The starting design was a 93-residue minibinder against a DUF4160 domain-containing protein from Longimicrobium sp. Its third and fourth helices lay against a mostly helical site. No assay was involved: all structures and effects on binding here were model predictions.

Target sequence: MPVIIREGSWRIWIHTDDHGRPHVHVYRRGARAKILLPTAGAPAGVLSRRAMTDRDAVAAVALVEVYAEELMSAWRRIHGLSETD

Starting design: MRLRRARRIYKRYARRLVRIAGGSKDHVRLARKTGRKIRRARSMARIIRLARRFAVRVLLIFRLRSPGEKKKGREIARLGREMLRELKAVARE

On the binder's third helix, Ala55, Val56, Leu59, Leu60 and Leu64 covered a largely nonpolar target patch formed by Val58, Ala59, Ala62, Leu63 and Val66. Around it, binder arginines and a lysine paired with the target's Glu7, Glu65, Glu69 and Glu70. Each round tested a mutation in the parent sequence, the best design up to that point.

The first round changed lysine 88 to arginine, where the fourth helix formed a salt bridge with target Glu70. Following the mutation, the complex showed about the same predicted binding. Arg88 reached both Glu69 and Glu70, and binder Arg52 gained a hydrogen bond to target Tyr67, but these additions brought no clear benefit, and Lys88 stayed.

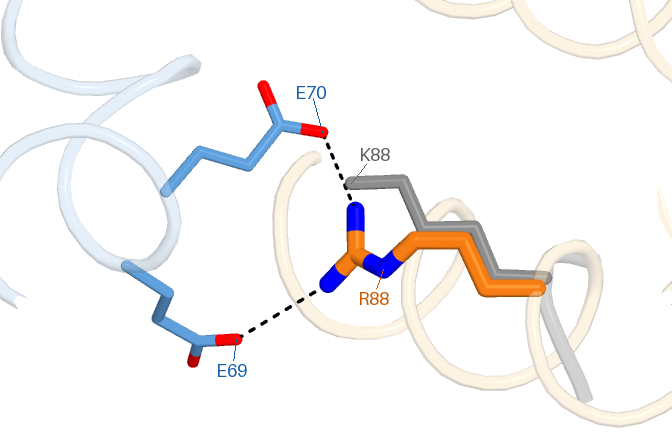
Lysine 88 to arginine beside target Glu69 and Glu70, with the old side chain gray, the new one orange and target residues blue. Only one of the repeated predictions is pictured each time, with dashes for its possible hydrogen bonds; the description keeps to bonds found in a majority of the models.

Round two changed leucine 59 to phenylalanine, at a position resting on target Ala62. As a result, much of the predicted affinity was lost. The variant could not be placed reliably on the target, perhaps because a rigid ring needed more room than the leucine had occupied.

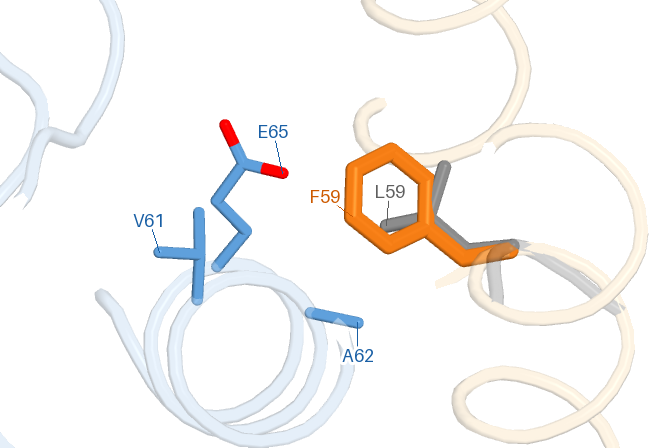
Leucine 59 to phenylalanine, overlaid on the earlier pose, with target Val61, Ala62 and Glu65.

Round three changed arginine 63 to lysine, replacing a third-helix salt-bridge partner of target Glu65. This probably left the binder holding the target more tightly, and the variant became the parent sequence. Lys63 lay against target Val58, suggesting that its slimmer chain suited the edge of the nonpolar patch while keeping a positive charge near Glu65.

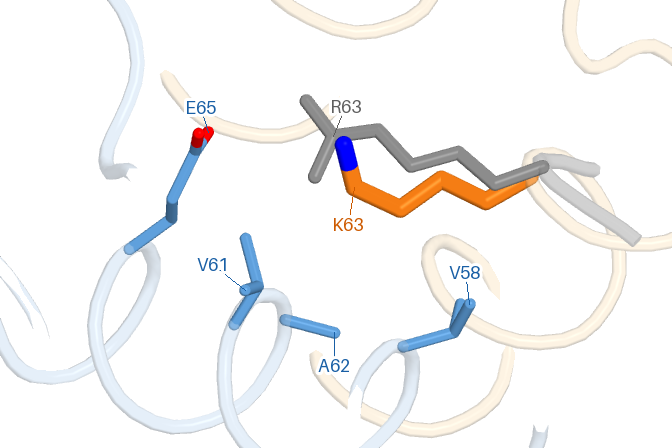
Arginine 63 to lysine, with target Val58, Val61, Ala62 and Glu65.

Round four changed that lysine 63 to glutamate, reversing the charge beside target Val58. Binding was predicted to weaken relative to the parent sequence. Glu63 only grazed Val58, although binder Arg81 gained a salt bridge with target Glu65. A shorter, acidic side chain likely covered the valine poorly and was unwelcome near Glu65.

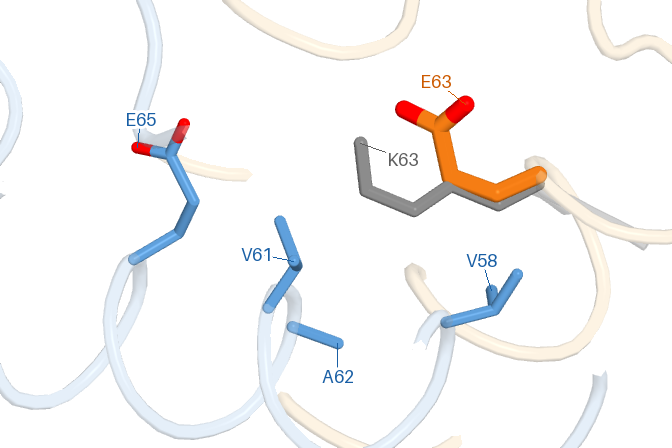
Lysine 63 to glutamate, with target Val58, Val61, Ala62 and Glu65.

Round five changed leucine 84 to aspartate, at a fourth-helix position that just brushed target Val66. Affinity was expected to stay put, and the parent sequence was retained. Asp84 made no lasting target contact, so the leucine had apparently contributed little.

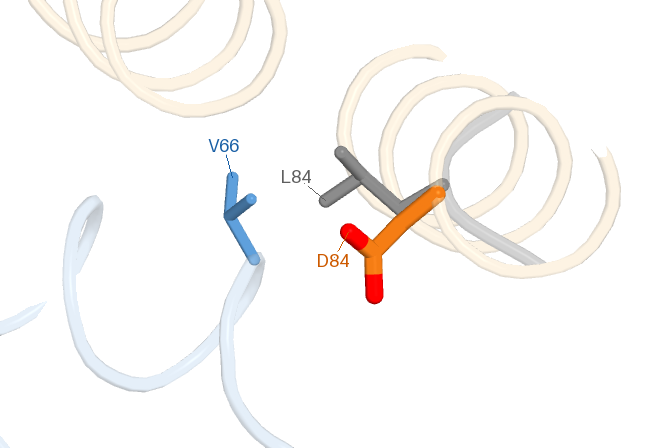
Leucine 84 to aspartate, with target Val66.

Round six changed arginine 85 to tyrosine. The arginine, on the fourth helix, had lain along target Glu69 and formed a salt bridge with it. Against the parent sequence, predicted binding was worse. Tyr85 had no consistent target contact, and a neutral ring presumably could not replace the charge pairing.

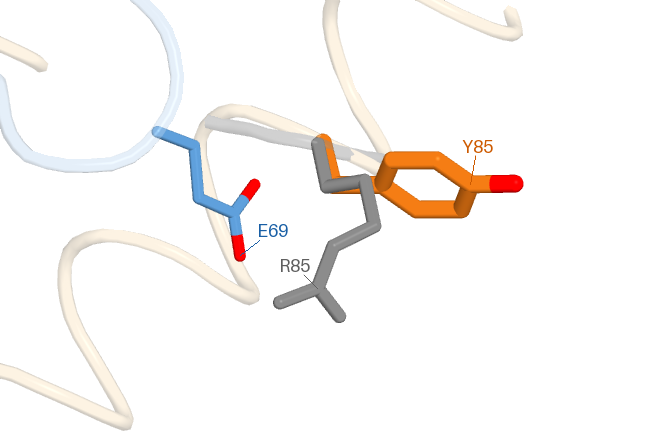
Arginine 85 to tyrosine, with target Glu69.

Round seven changed leucine 64 to tryptophan, where the third helix met target Arg55 and Val58. Following the mutation, modelled binding was severely impaired. No dependable bound arrangement emerged, possibly because the indole was too bulky for this end of the patch.

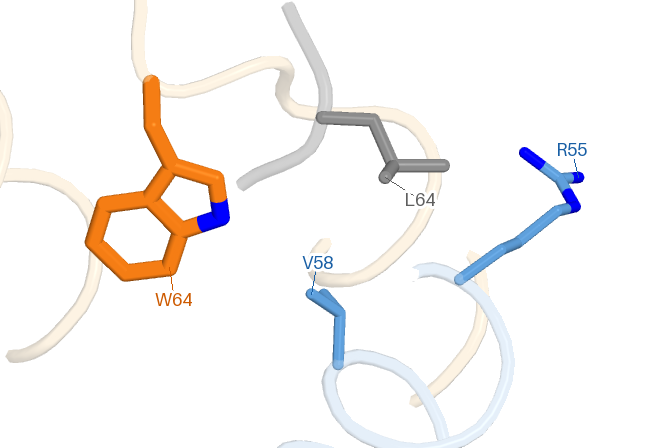
Leucine 64 to tryptophan, overlaid on the earlier pose, with target Arg55 and Val58.

Round eight revisited leucine 59 to phenylalanine, over target Ala62, now with Lys63 in the binder. Predicted affinity again fell steeply. The binding position was once more uncertain, so the nearby lysine had seemingly done nothing to accommodate the ring.

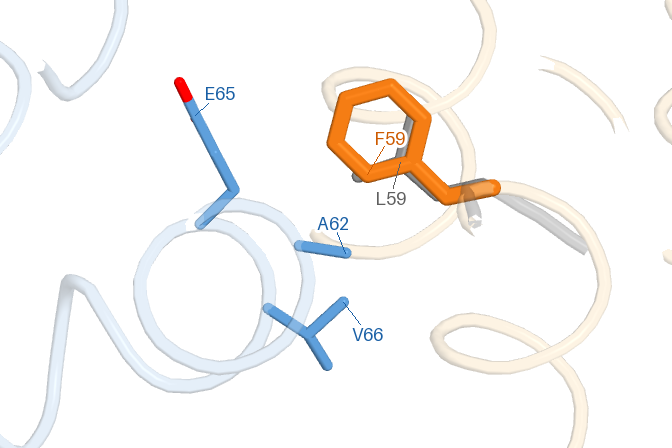
Leucine 59 to phenylalanine, with target Ala62, Glu65 and Val66.

Round nine changed leucine 84 to glutamine, again replacing the faint contact with target Val66. The binder probably held the target about as tightly as before, and Leu84 stayed. Like aspartate, glutamine made no persistent contact, consistent with a position outside the working interface.

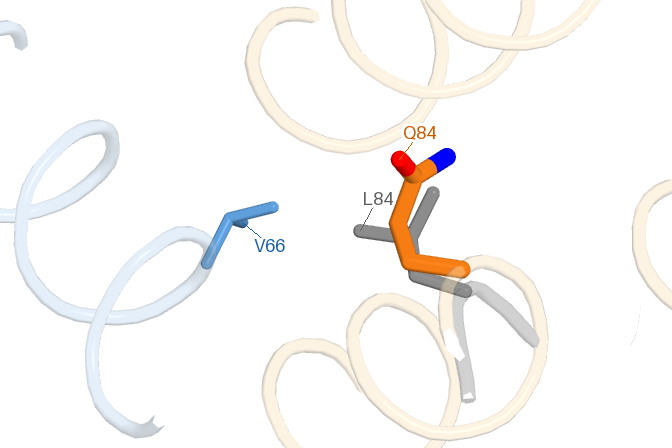
Leucine 84 to glutamine, with target Val66.

Round ten changed arginine 81 to glutamate. From the fourth helix, the arginine had hydrogen-bonded to the backbone of target Glu65 and rested against Val66 and Glu69. Binding was predicted to be far weaker than for the parent sequence. The variant had no well-defined placement. Glutamate could not donate that hydrogen bond, and its charge probably opposed the target's acidic residues.

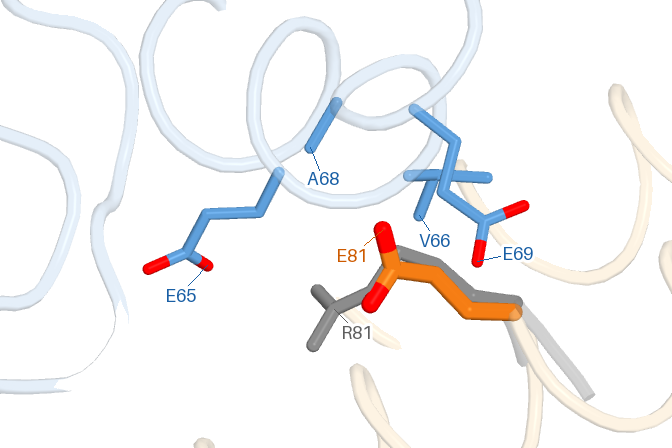
Arginine 81 to glutamate, with target Glu65, Val66, Ala68 and Glu69.

Round eleven changed arginine 81 to histidine, at the same contact with target Glu65, Val66 and Glu69. Affinity was expected to decrease sharply. The complex again could not be modelled with confidence, suggesting that a short, mostly neutral side chain lacked the necessary reach or charge.

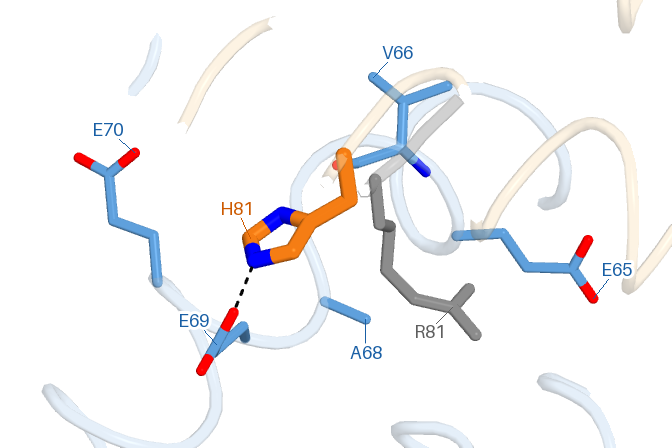
Arginine 81 to histidine, with target Glu65, Val66, Ala68, Glu69 and Glu70.

Round twelve changed leucine 60 to phenylalanine, where the third helix covered target Val58 and Ala59. Predicted binding was better than for the parent sequence, and the mutation was carried forward alongside Lys63. Phe60 kept those contacts and extended to target Arg55. This position apparently had room for a ring to bury more surface.

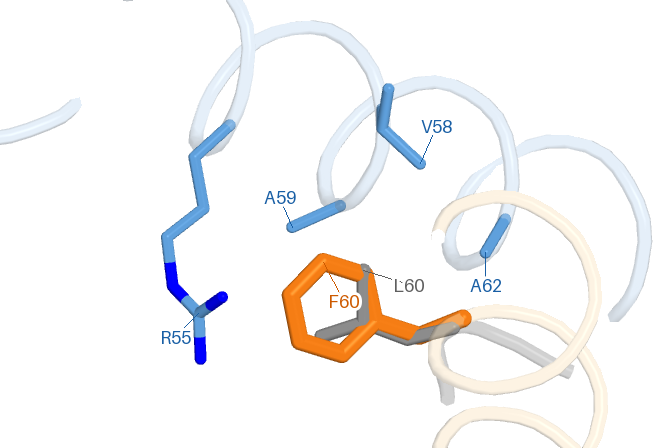
Leucine 60 to phenylalanine, with target Arg55, Val58, Ala59 and Ala62.

Round thirteen changed arginine 85 to glutamate, replacing the salt-bridge partner of target Glu69. Following the mutation, the complex showed impaired predicted binding. Glu85 hardly met Glu69. As with tyrosine, loss of the positive charge was the likely cause.

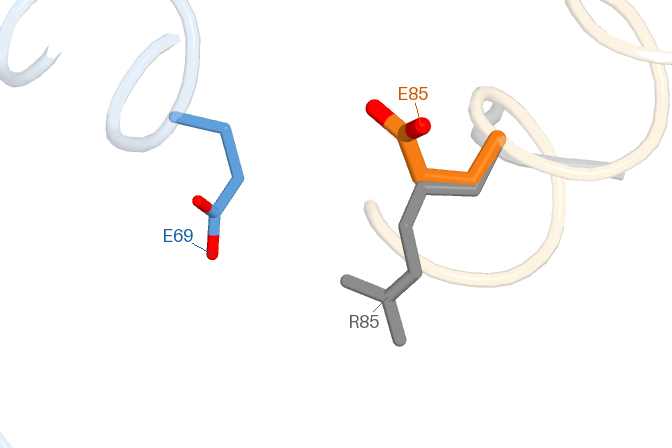
Arginine 85 to glutamate, with target Glu69.

Round fourteen changed arginine 81 to lysine, keeping a positive charge where the binder met the backbone of target Glu65 and touched Val66 and Glu69. The result was a large loss of predicted affinity, with no trustworthy bound structure. Charge alone thus seemed insufficient. All three replacements pointed to a need for arginine's length and flat, hydrogen-bonding guanidinium group.

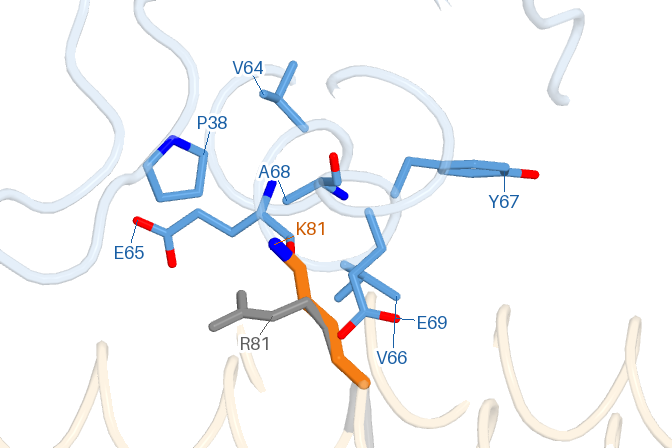
Arginine 81 to lysine, overlaid on the earlier pose, with target Pro38, Val64, Glu65, Val66, Tyr67, Ala68 and Glu69.

Round fifteen changed valine 56 to isoleucine, in the middle of the interface against target Ala62, Leu63 and Val66. This probably tightened binding, and the variant became the parent sequence. Ile56 kept Leu63 and Val66, gave up Ala62 and reached Glu7 and Tyr67. Binder Arg81 also gained a salt bridge with target Glu65, while Lys63 lost one it had made in the preceding parent. The extra carbon plausibly filled spare space while preserving valine's branched shape.

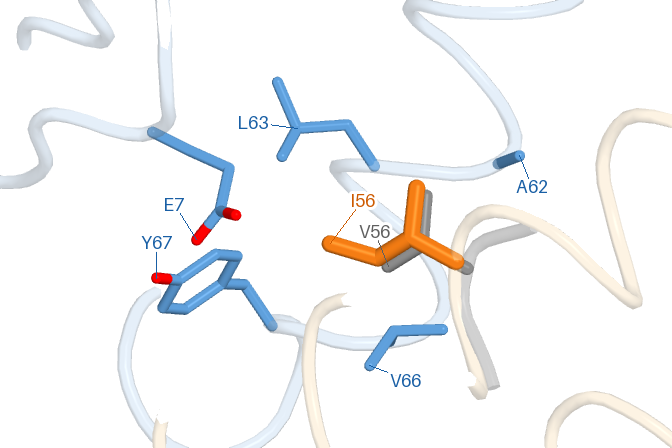
Valine 56 to isoleucine, with target Glu7, Ala62, Leu63, Val66 and Tyr67.

Round sixteen changed arginine 52 to leucine. This third-helix arginine had leaned on target Tyr67 and formed a salt bridge with Glu70. Binding was predicted to weaken greatly relative to the parent sequence. The variant found no convincing position on the target, probably because leucine offered neither the charge nor the reach to engage both residues.

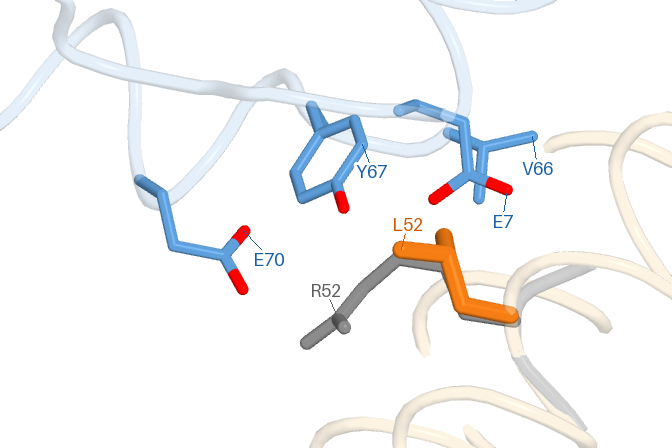
Arginine 52 to leucine, with target Glu7, Val66, Tyr67 and Glu70.

Round seventeen changed isoleucine 56 to methionine, amid target Glu7, Leu63, Val66 and Tyr67. Affinity was expected to drop heavily, and the bound arrangement became uncertain. A longer, flexible chain may have fitted poorly where the compact, beta-branched valine and isoleucine had both been accommodated.

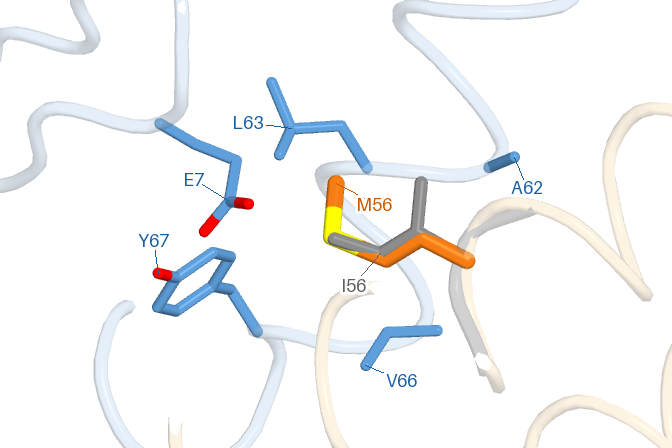
Isoleucine 56 to methionine, overlaid on the earlier pose, with target Glu7, Ala62, Leu63, Val66 and Tyr67.

The best design overall came from round fifteen and combined arginine 63 to lysine, leucine 60 to phenylalanine and valine 56 to isoleucine. Its interface was modelled with confidence, and its predicted binding was far better than that of the starting design.

Final design: MRLRRARRIYKRYARRLVRIAGGSKDHVRLARKTGRKIRRARSMARIIRLARRFAIRVLFIFKLRSPGEKKKGREIARLGREMLRELKAVARE

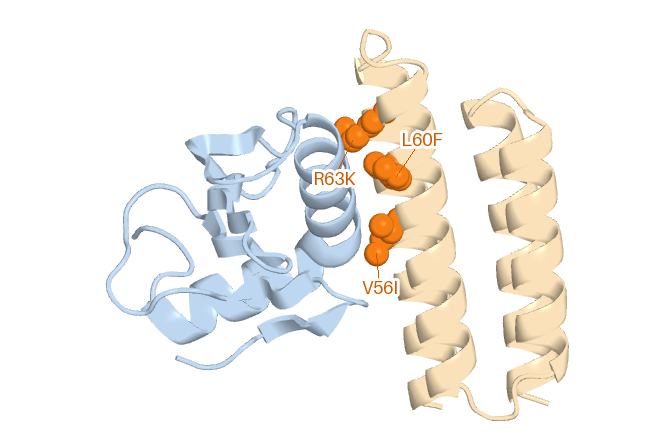
The final complex, with the target pale blue, the binder pale orange and side chains that differ from the start as orange spheres.

The predictions favored a closely fitted nonpolar face on the binder's third helix: isoleucine at 56 against target Leu63, Val66 and Tyr67, phenylalanine at 60 over Arg55, Val58 and Ala59, and leucines at 59 and 64. Lysine was preferred at 63, beside target Val58. Added size helped only selectively, and methionine at 56, phenylalanine at 59 and tryptophan at 64 were all strongly disfavored.

Around that face, the predictions favored positive side chains opposite the target's glutamates: arginine at 52 for Glu70, at 85 for Glu69 and especially at 81 for Glu65, where even lysine was no substitute. Position 88 accepted lysine or arginine, and 84 tolerated polar replacements. Acidic residues at 63, 81 and 85 were best avoided.